Designing a minibinder against a hydrogenase maturation protease

The target is a hydrogenase maturation protease from Halobacteria.

Target sequence: MTETASPSPEIAVVGVGNEIMADDGIGPRMIAALESQPAVATEAIRLYDAGTTAFLALEAMSGCDRAIVVDAIETGSEPGTVQEYRYVDGAFDGEAPDMTMHDVSFTEALGYTDGTYDLPDEMLVVGIEPKRLEPGTELSEPVENAIPAATDVILDYAAAAADRSKHVVTTE

Starting binder sequence: RREELEEELIERARDFFSDYSEYVEDYFVNQFIDFLDNNGDDVDDDFLVLYLNYLKKQYDKIKERGILDRVEEFLRLLRR

Computed backbone of the complex, before any changes:
Amino acid sequence: MTETASPSPEIAVVGVGNEIMADDGIGPRMIAALESQPAVATEAIRLYDAGTTAFLALEAMSGCDRAIVVDAIETGSEPGTVQEYRYVDGAFDGEAPDMTMHDVSFTEALGYTDGTYDLPDEMLVVGIEPKRLEPGTELSEPVENAIPAATDVILDYAAAAADRSKHVVTTE
Amino acid sequence: RREELEEELIERARDFFSDYSEYVEDYFVNQFIDFLDNNGDDVDDDFLVLYLNYLKKQYDKIKERGILDRVEEFLRLLRR
């Protein structure tokens, strides 16, 4: 991935989850899917596979202007449903996602950072409804089929954030 | 037989995760033990090895970022 802008704002896209626990691997799989997208190079996007630890996710987004976190999130919806949760100025706008990463909730981890991390003021959480959360290296069909829609959500958010920053520079 | 493999893998986990601190070692070893407790009967021997190696990969990522001290600090806050 080529560096597209400096000192342009950086957008971190962080996939979280355990890729050998079936649909809990959707986060890492989305990172792999995004690596082939041309927009990643043009939007100053950094891709990061945080795996199963909240700490790698926090480290990846520290110092970035925006972050997008992709995770499997159980809400009772149909498997493969893509949901968006906006985090602005230290709080989720509406209901917070239930993001359990083994023994640490990402939402709780955000609350425990004591200024150690320079977290973005705004982030998007993209949740994909899982069908199976059991040992296995493959995504279920409905979660696999959600990848294109989730990709569109991620890239649209990143493009809007980049345009606000780069638009002033590039339109002059 | 399975029990002997599990004991061997737990010892291997301790070797993998012991190079920084007892807090960090316990965190990663307990993730493997929790997997054994919750899923051990549902997977074959090769998957047990796969899972331990996956945890080592996650640990190695943390080491490469140089953030074990931050991980330990956070783990101490959680154990209040």

None of these binders has been made or tested; all structures and outcomes are computed predictions.

The first mutant has histidine in place of the binder's Tyr51 and leucine in place of its Glu73. Tyr51 hydrogen-bonds to target Asn18 and lies against target Ile20 and Met21, while Glu73 has no lasting contact. The pair is predicted to impair binding and is dropped. His51 keeps only Ile20, and Leu73 stays off the interface. The shorter ring probably fails to span the site, though neither change is tried alone.

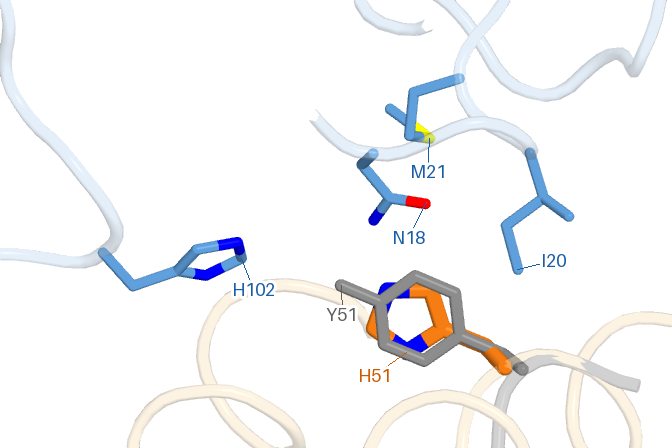
Histidine in place of Tyr51 near target Asn18, Ile20 and Met21, with the old side chain gray, the new one orange and target residues blue. The close-ups each come from a single predicted structure, whose polar contacts are dashed; some don't hold up in repeat predictions, and the text doesn't count them.

Next, proline goes in place of both Gln58, which grazes the target loop from Ala50 to Thr52, and Arg70, which forms a salt bridge with target Glu59. The modelled interaction gets weaker. Pro58 meets target Thr53, but the Glu59 bridge disappears, as do the links from binder Tyr51 to target Asn18 and Met21 and the bridge from binder Lys61 to target Asp49. Proline cannot donate a backbone hydrogen bond, so these scattered losses may reflect distorted helices.

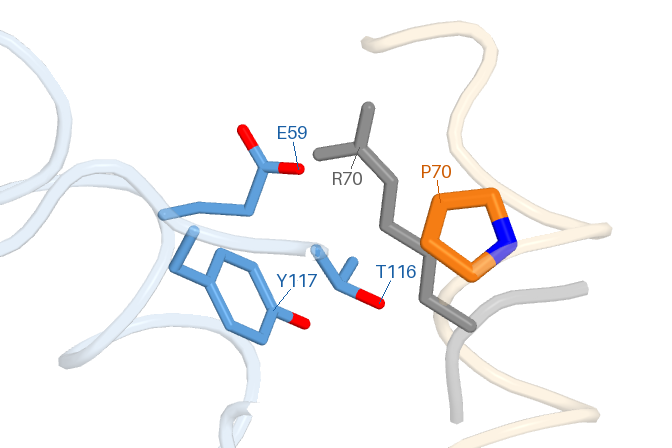
Proline in place of Arg70, near target Glu59, Thr116 and Tyr117.

Another mutant has alanine in place of Arg65, which hydrogen-bonds to target Tyr48, and leucine in place of Ile67, which rests against target Glu59. Predicted binding is about the same, so the starting design stays. Ala65 loses Tyr48, while Leu67 still meets Glu59. The Tyr48 contact appears dispensable.

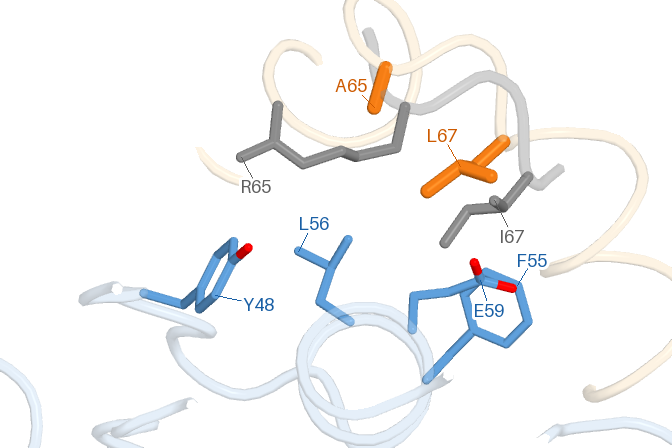
Alanine in place of Arg65 and leucine in place of Ile67, near target Tyr48 and Glu59.

Glutamate in place of Arg65, the partner of target Tyr48, comes with alanine in place of Val71, which touches target Phe55. The modelled interaction holds steady. Both new residues keep those contacts, plausibly because glutamate can also hydrogen-bond to tyrosine and alanine is still nonpolar. Binder Gln31 gains a hydrogen bond to target Thr52, perhaps offsetting the lost bridge from binder Lys61 to target Asp49.

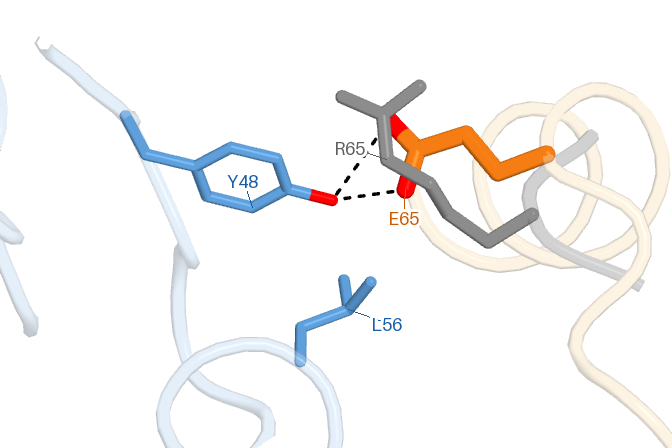
Glutamate in place of Arg65, near target Tyr48 and Leu56.

Now phenylalanine stands in place of Tyr27, which lies against target Asp103, and serine in place of Arg70, the partner of target Glu59. Little happens to predicted binding. Phe27 meets target Phe55 and Val104, suitable company for a nonpolar ring, and Ser70 only brushes target Tyr117. Either the salt bridge is worth little or the new packing compensates.

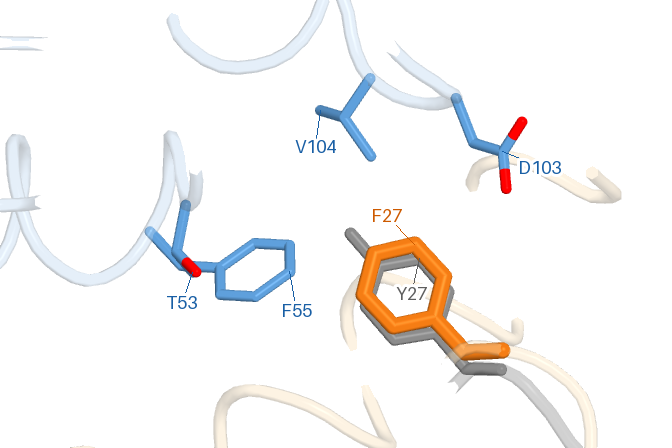
Phenylalanine in place of Tyr27, near target Phe55, Asp103 and Val104.

Methionine is tried in place of both Gln58, at the edge of the target's Ala50 to Thr52 loop, and Arg70, bridged to target Glu59. The modelled interaction is essentially unchanged. Met58 settles against target Gly51 and Met70 against target Tyr117. Binder Arg65 takes over the bridge to Glu59, which may cushion the loss.

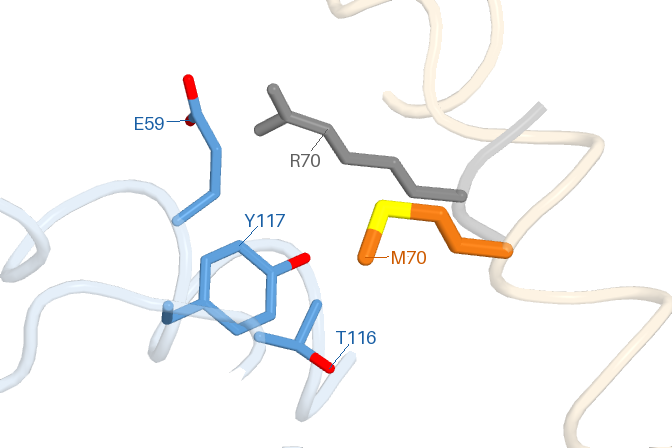
Methionine in place of Arg70, near target Glu59, Thr116 and Tyr117.

The next mutant has asparagine in place of Lys57, which skims target Glu19, and methionine in place of Arg65, bonded to target Tyr48. It is predicted to bind about as well as the start. Asn57 has no lasting contact, Met65 shifts to target Leu56 and Glu59, and binder Lys61 loses its bridge to target Asp49. Nonpolar packing may make up for the lost polar links.

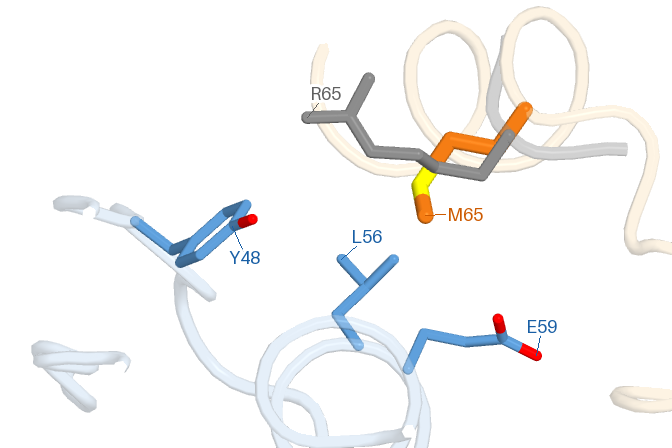
Methionine in place of Arg65, near target Tyr48, Leu56 and Glu59.

Glutamine in place of Tyr54 is paired with glutamate in place of Phe74. Tyr54 hydrogen-bonds to the backbone of target Gly17 and covers Asn18 to Ile20, while Phe74 sits among target Phe55, Val104, Ala109 and Tyr112. Predicted binding stays level. Gln54 hydrogen-bonds to target Glu19, and Glu74 retains only Phe55. New hydrogen bonds from binder Gln58 to target Ala50 and Thr53, with a bridge from binder Arg65 to target Glu59, may balance the lost aromatic surface.

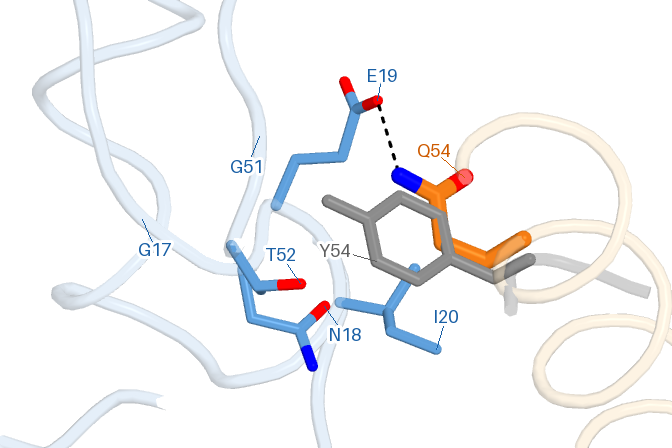
Glutamine in place of Tyr54, near target Gly17, Asn18, Glu19 and Ile20.

Still on the starting design, glutamine goes in place of Ile62, which touches target Leu56, and tyrosine in place of Phe74, in the hydrophobic patch around target Phe55. This is predicted to improve binding, and the mutant becomes the best design so far. Gln62 keeps Leu56 and hydrogen-bonds to target Thr53, while Tyr74 keeps target Phe55, Val104 and Tyr112. Binder Ile67 also gains target Phe55 and Leu56, and binder Arg65 bridges to target Glu59. A closer fit across this region is the likely reason, but neither change can be credited alone.

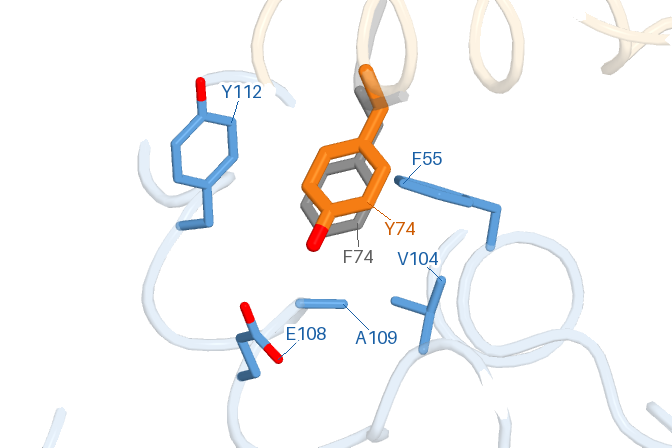
Tyrosine in place of Phe74, near target Phe55, Val104, Glu108 and Tyr112.

On this new background, tryptophan goes in place of Phe47, which contacts target Ile20, Pro135 and Gly136, and glutamine in place of Leu50, which also contacts Ile20. The modelled interaction weakens. Trp47 keeps the same partners, but Gln50 only grazes target Ile20 and Thr137. Thinner cover over Ile20 or an awkward fit of the larger ring could be responsible.

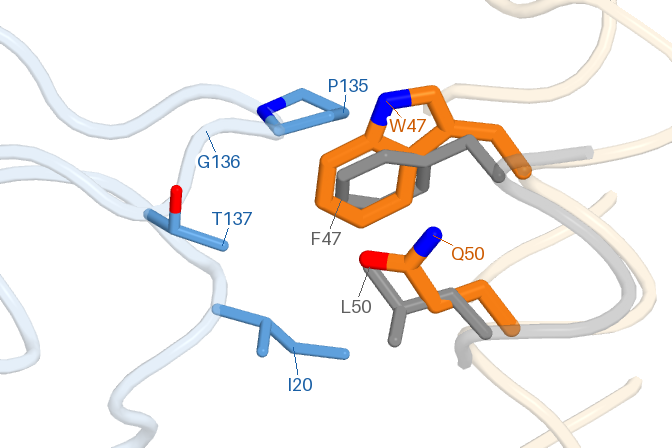
Tryptophan in place of Phe47 and glutamine in place of Leu50, near target Ile20 and Pro135.

Arginine in place of Phe47, the ring against target Ile20 and Pro135, is combined with lysine in place of Arg70, which now only brushes target Tyr117. The changes are predicted to impair binding severely. The binder cannot be placed reliably, so no new contacts can be read. A charge on a nonpolar surface is a likelier cause than the mild exchange at position 70.

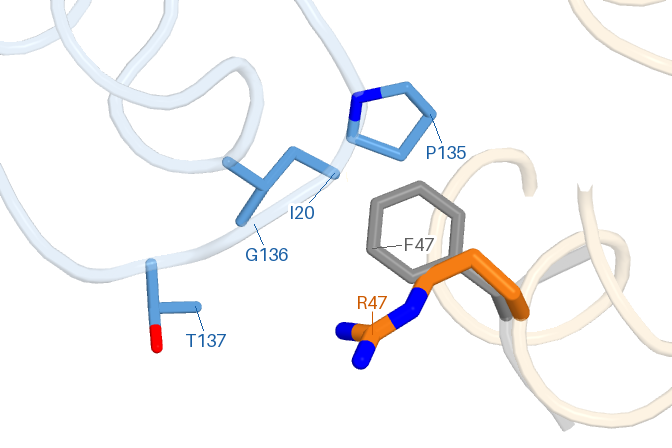
Arginine in place of Phe47, near target Ile20, Pro135 and Gly136.

The following mutant has methionine in place of Tyr54, which covers target Asn18 to Ile20, and tryptophan in place of Gln58, which lightly meets target Ala50 to Thr53. The modelled interaction gets far weaker, and no dependable arrangement emerges. Since an earlier mutant tolerates losing Tyr54, suspicion falls on the tryptophan, which may crowd the target loop.

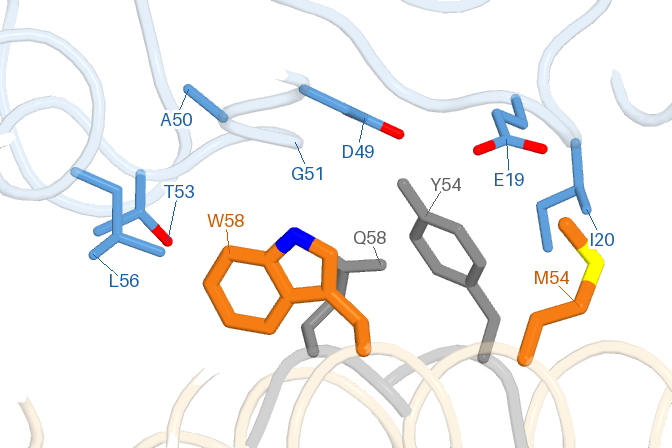
Methionine in place of Tyr54 and tryptophan in place of Gln58, near target Glu19, Ile20, Gly51 and Thr53.

Arginine then goes in place of Gln31, which touches target Asp103, and proline in place of Tyr51, the partner of target Asn18, Ile20 and Met21. Predicted binding falls sharply, leaving the binder's position uncertain. Proline removes both ring and hydroxyl and probably disturbs the third helix, although the arginine may contribute.

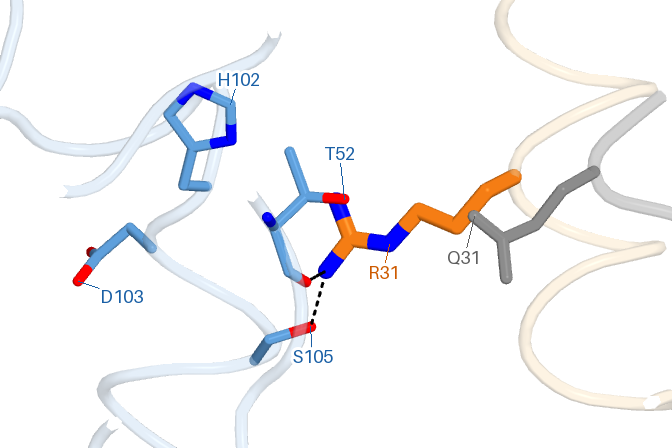
Arginine in place of Gln31, near target Thr52, His102 and Asp103.

Next come tryptophan in place of Asn39, which touches target Pro135, and valine in place of Ile67, which contacts target Phe55, Leu56 and Glu59. The modelled interaction gets stronger, and both changes join the best design so far. Trp39 spreads over target Met21, Glu134 and Pro135, while Val67 keeps its partners. Binder Arg70 gains a hydrogen bond to target Thr116, though binder Gln62 and Lys61 lose their hydrogen bond to target Thr53 and bridge to target Asp49, respectively. The broad indole ring is a plausible source of the gain, but valine may share in it.

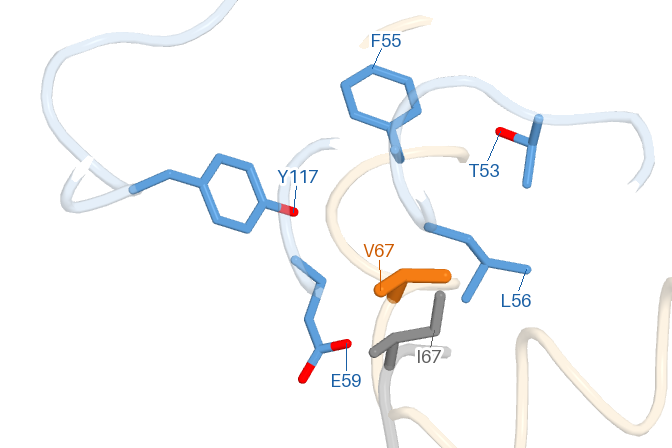
Valine in place of Ile67, near target Phe55, Leu56 and Glu59.

From there, histidine goes in place of Phe35, which rests on target Met21 and Pro135, and tyrosine in place of Gln58, now hydrogen-bonded to the backbone of target Thr52. The pair is predicted to impair binding greatly and gives no trustworthy complex. Histidine may be too polar for its patch, and tyrosine may be too bulky beside the loop.

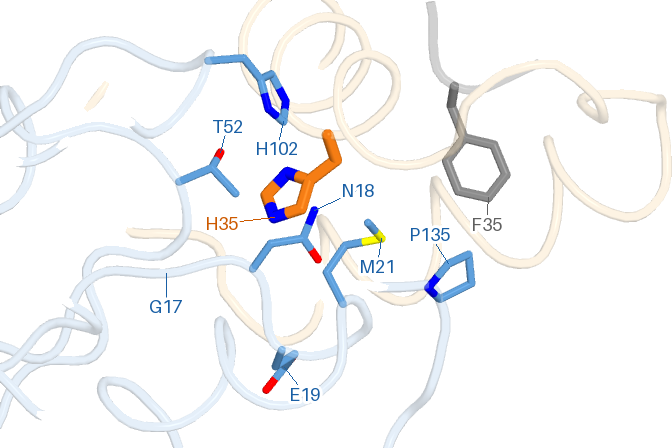
Histidine in place of Phe35, overlaid on the earlier design's pose, near target Met21 and Pro135.

Arginine in place of Leu50, which lies against target Ile20, accompanies alanine in place of Val71, which skims target Thr53 and Phe55. The result is a weaker modelled interaction. Ala71 meets Phe55, Arg50 hardly reaches Ile20, and binder Phe47, Tyr54 and Arg70 lose links to target Gly136, Thr52 and Thr116, respectively. Ala71 is tolerated in an earlier mutant, so the charge beside Ile20 seems the likelier cause.

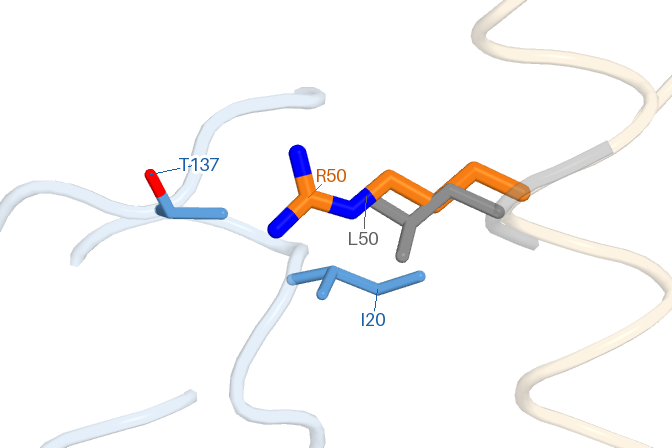
Arginine in place of Leu50, near target Ile20 and Thr137.

Another mutant has glutamine in place of Leu50, beside target Ile20, and glutamate in place of Gln58, bonded to the backbone of target Thr52. Predicted binding scarcely moves, and neither change is kept. Gln50 again makes only glancing contact, Glu58 preserves the hydrogen bond, and binder Lys61 regains its bridge to target Asp49. Either that bridge compensates, or glutamine costs little here and the earlier loss owes more to Trp47.

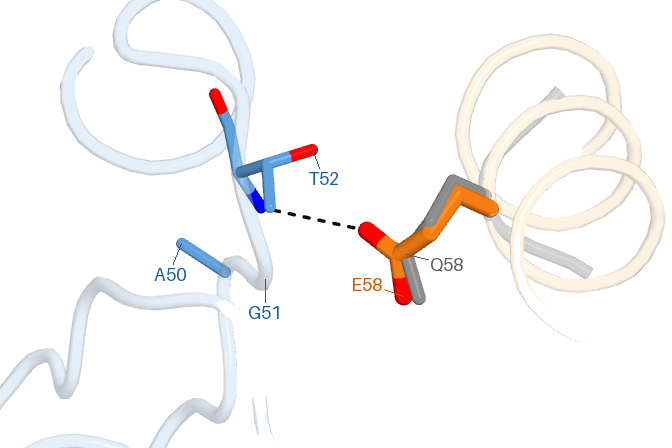
Glutamate in place of Gln58, near target Ala50, Gly51 and Thr52.

Arginine in place of Lys61 is tried with lysine in place of Arg65. Both old residues touch target Leu56; Lys61 also bonds to the backbone of target Asp49, and Arg65 to target Tyr48 and Glu59. The modelled interaction remains much the same, and the mutant is set aside. Arg61 reproduces the lysine's contacts, while Lys65 keeps only Leu56, again suggesting that the polar links of position 65 add little.

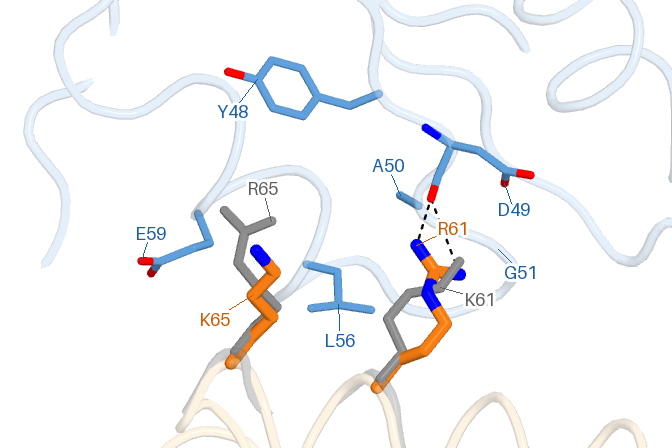
Arginine in place of Lys61 and lysine in place of Arg65, near target Tyr48, Asp49, Leu56 and Glu59.

The best design overall has tryptophan in place of Asn39, glutamine in place of Ile62, valine in place of Ile67 and tyrosine in place of Phe74. It is predicted to bind better than the start, and its interface is modelled with confidence.

Final binder sequence: RREELEEELIERARDFFSDYSEYVEDYFVNQFIDFLDNWGDDVDDDFLVLYLNYLKKQYDKQKERGVLDRVEEYLRLLRR

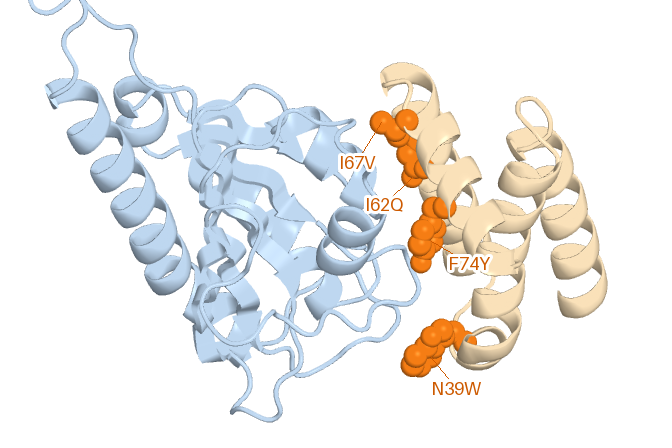
The whole final complex, with the target pale blue, the binder pale orange and side chains that differ from the start as orange spheres.

The predictions favor a binder that covers two largely nonpolar areas of this target. On the loops bearing target Ile20, Met21 and Pro135, they favor aromatic rings at binder positions 35, 39 and 47, leucine at 50, and tyrosines at 51 and 54 that combine packing with hydrogen bonds. Around target Phe55, Leu56, Val104 and Tyr112, they favor glutamine at binder position 62 together with tyrosine at 74, which in the final model also hydrogen-bonds to target Glu108, and an aliphatic side chain at 67. Binder positions 65 and 70 accept varied residues, and individual salt bridges seem to matter little.

Because every mutant carries two changes, the warnings are inferences too. The predictions favor keeping proline out of the binder's interface helices, positive charge away from positions 47 and 50, histidine out of positions 35 and 51, and large rings away from position 58, where flexible glutamine, glutamate and methionine all appear to fit.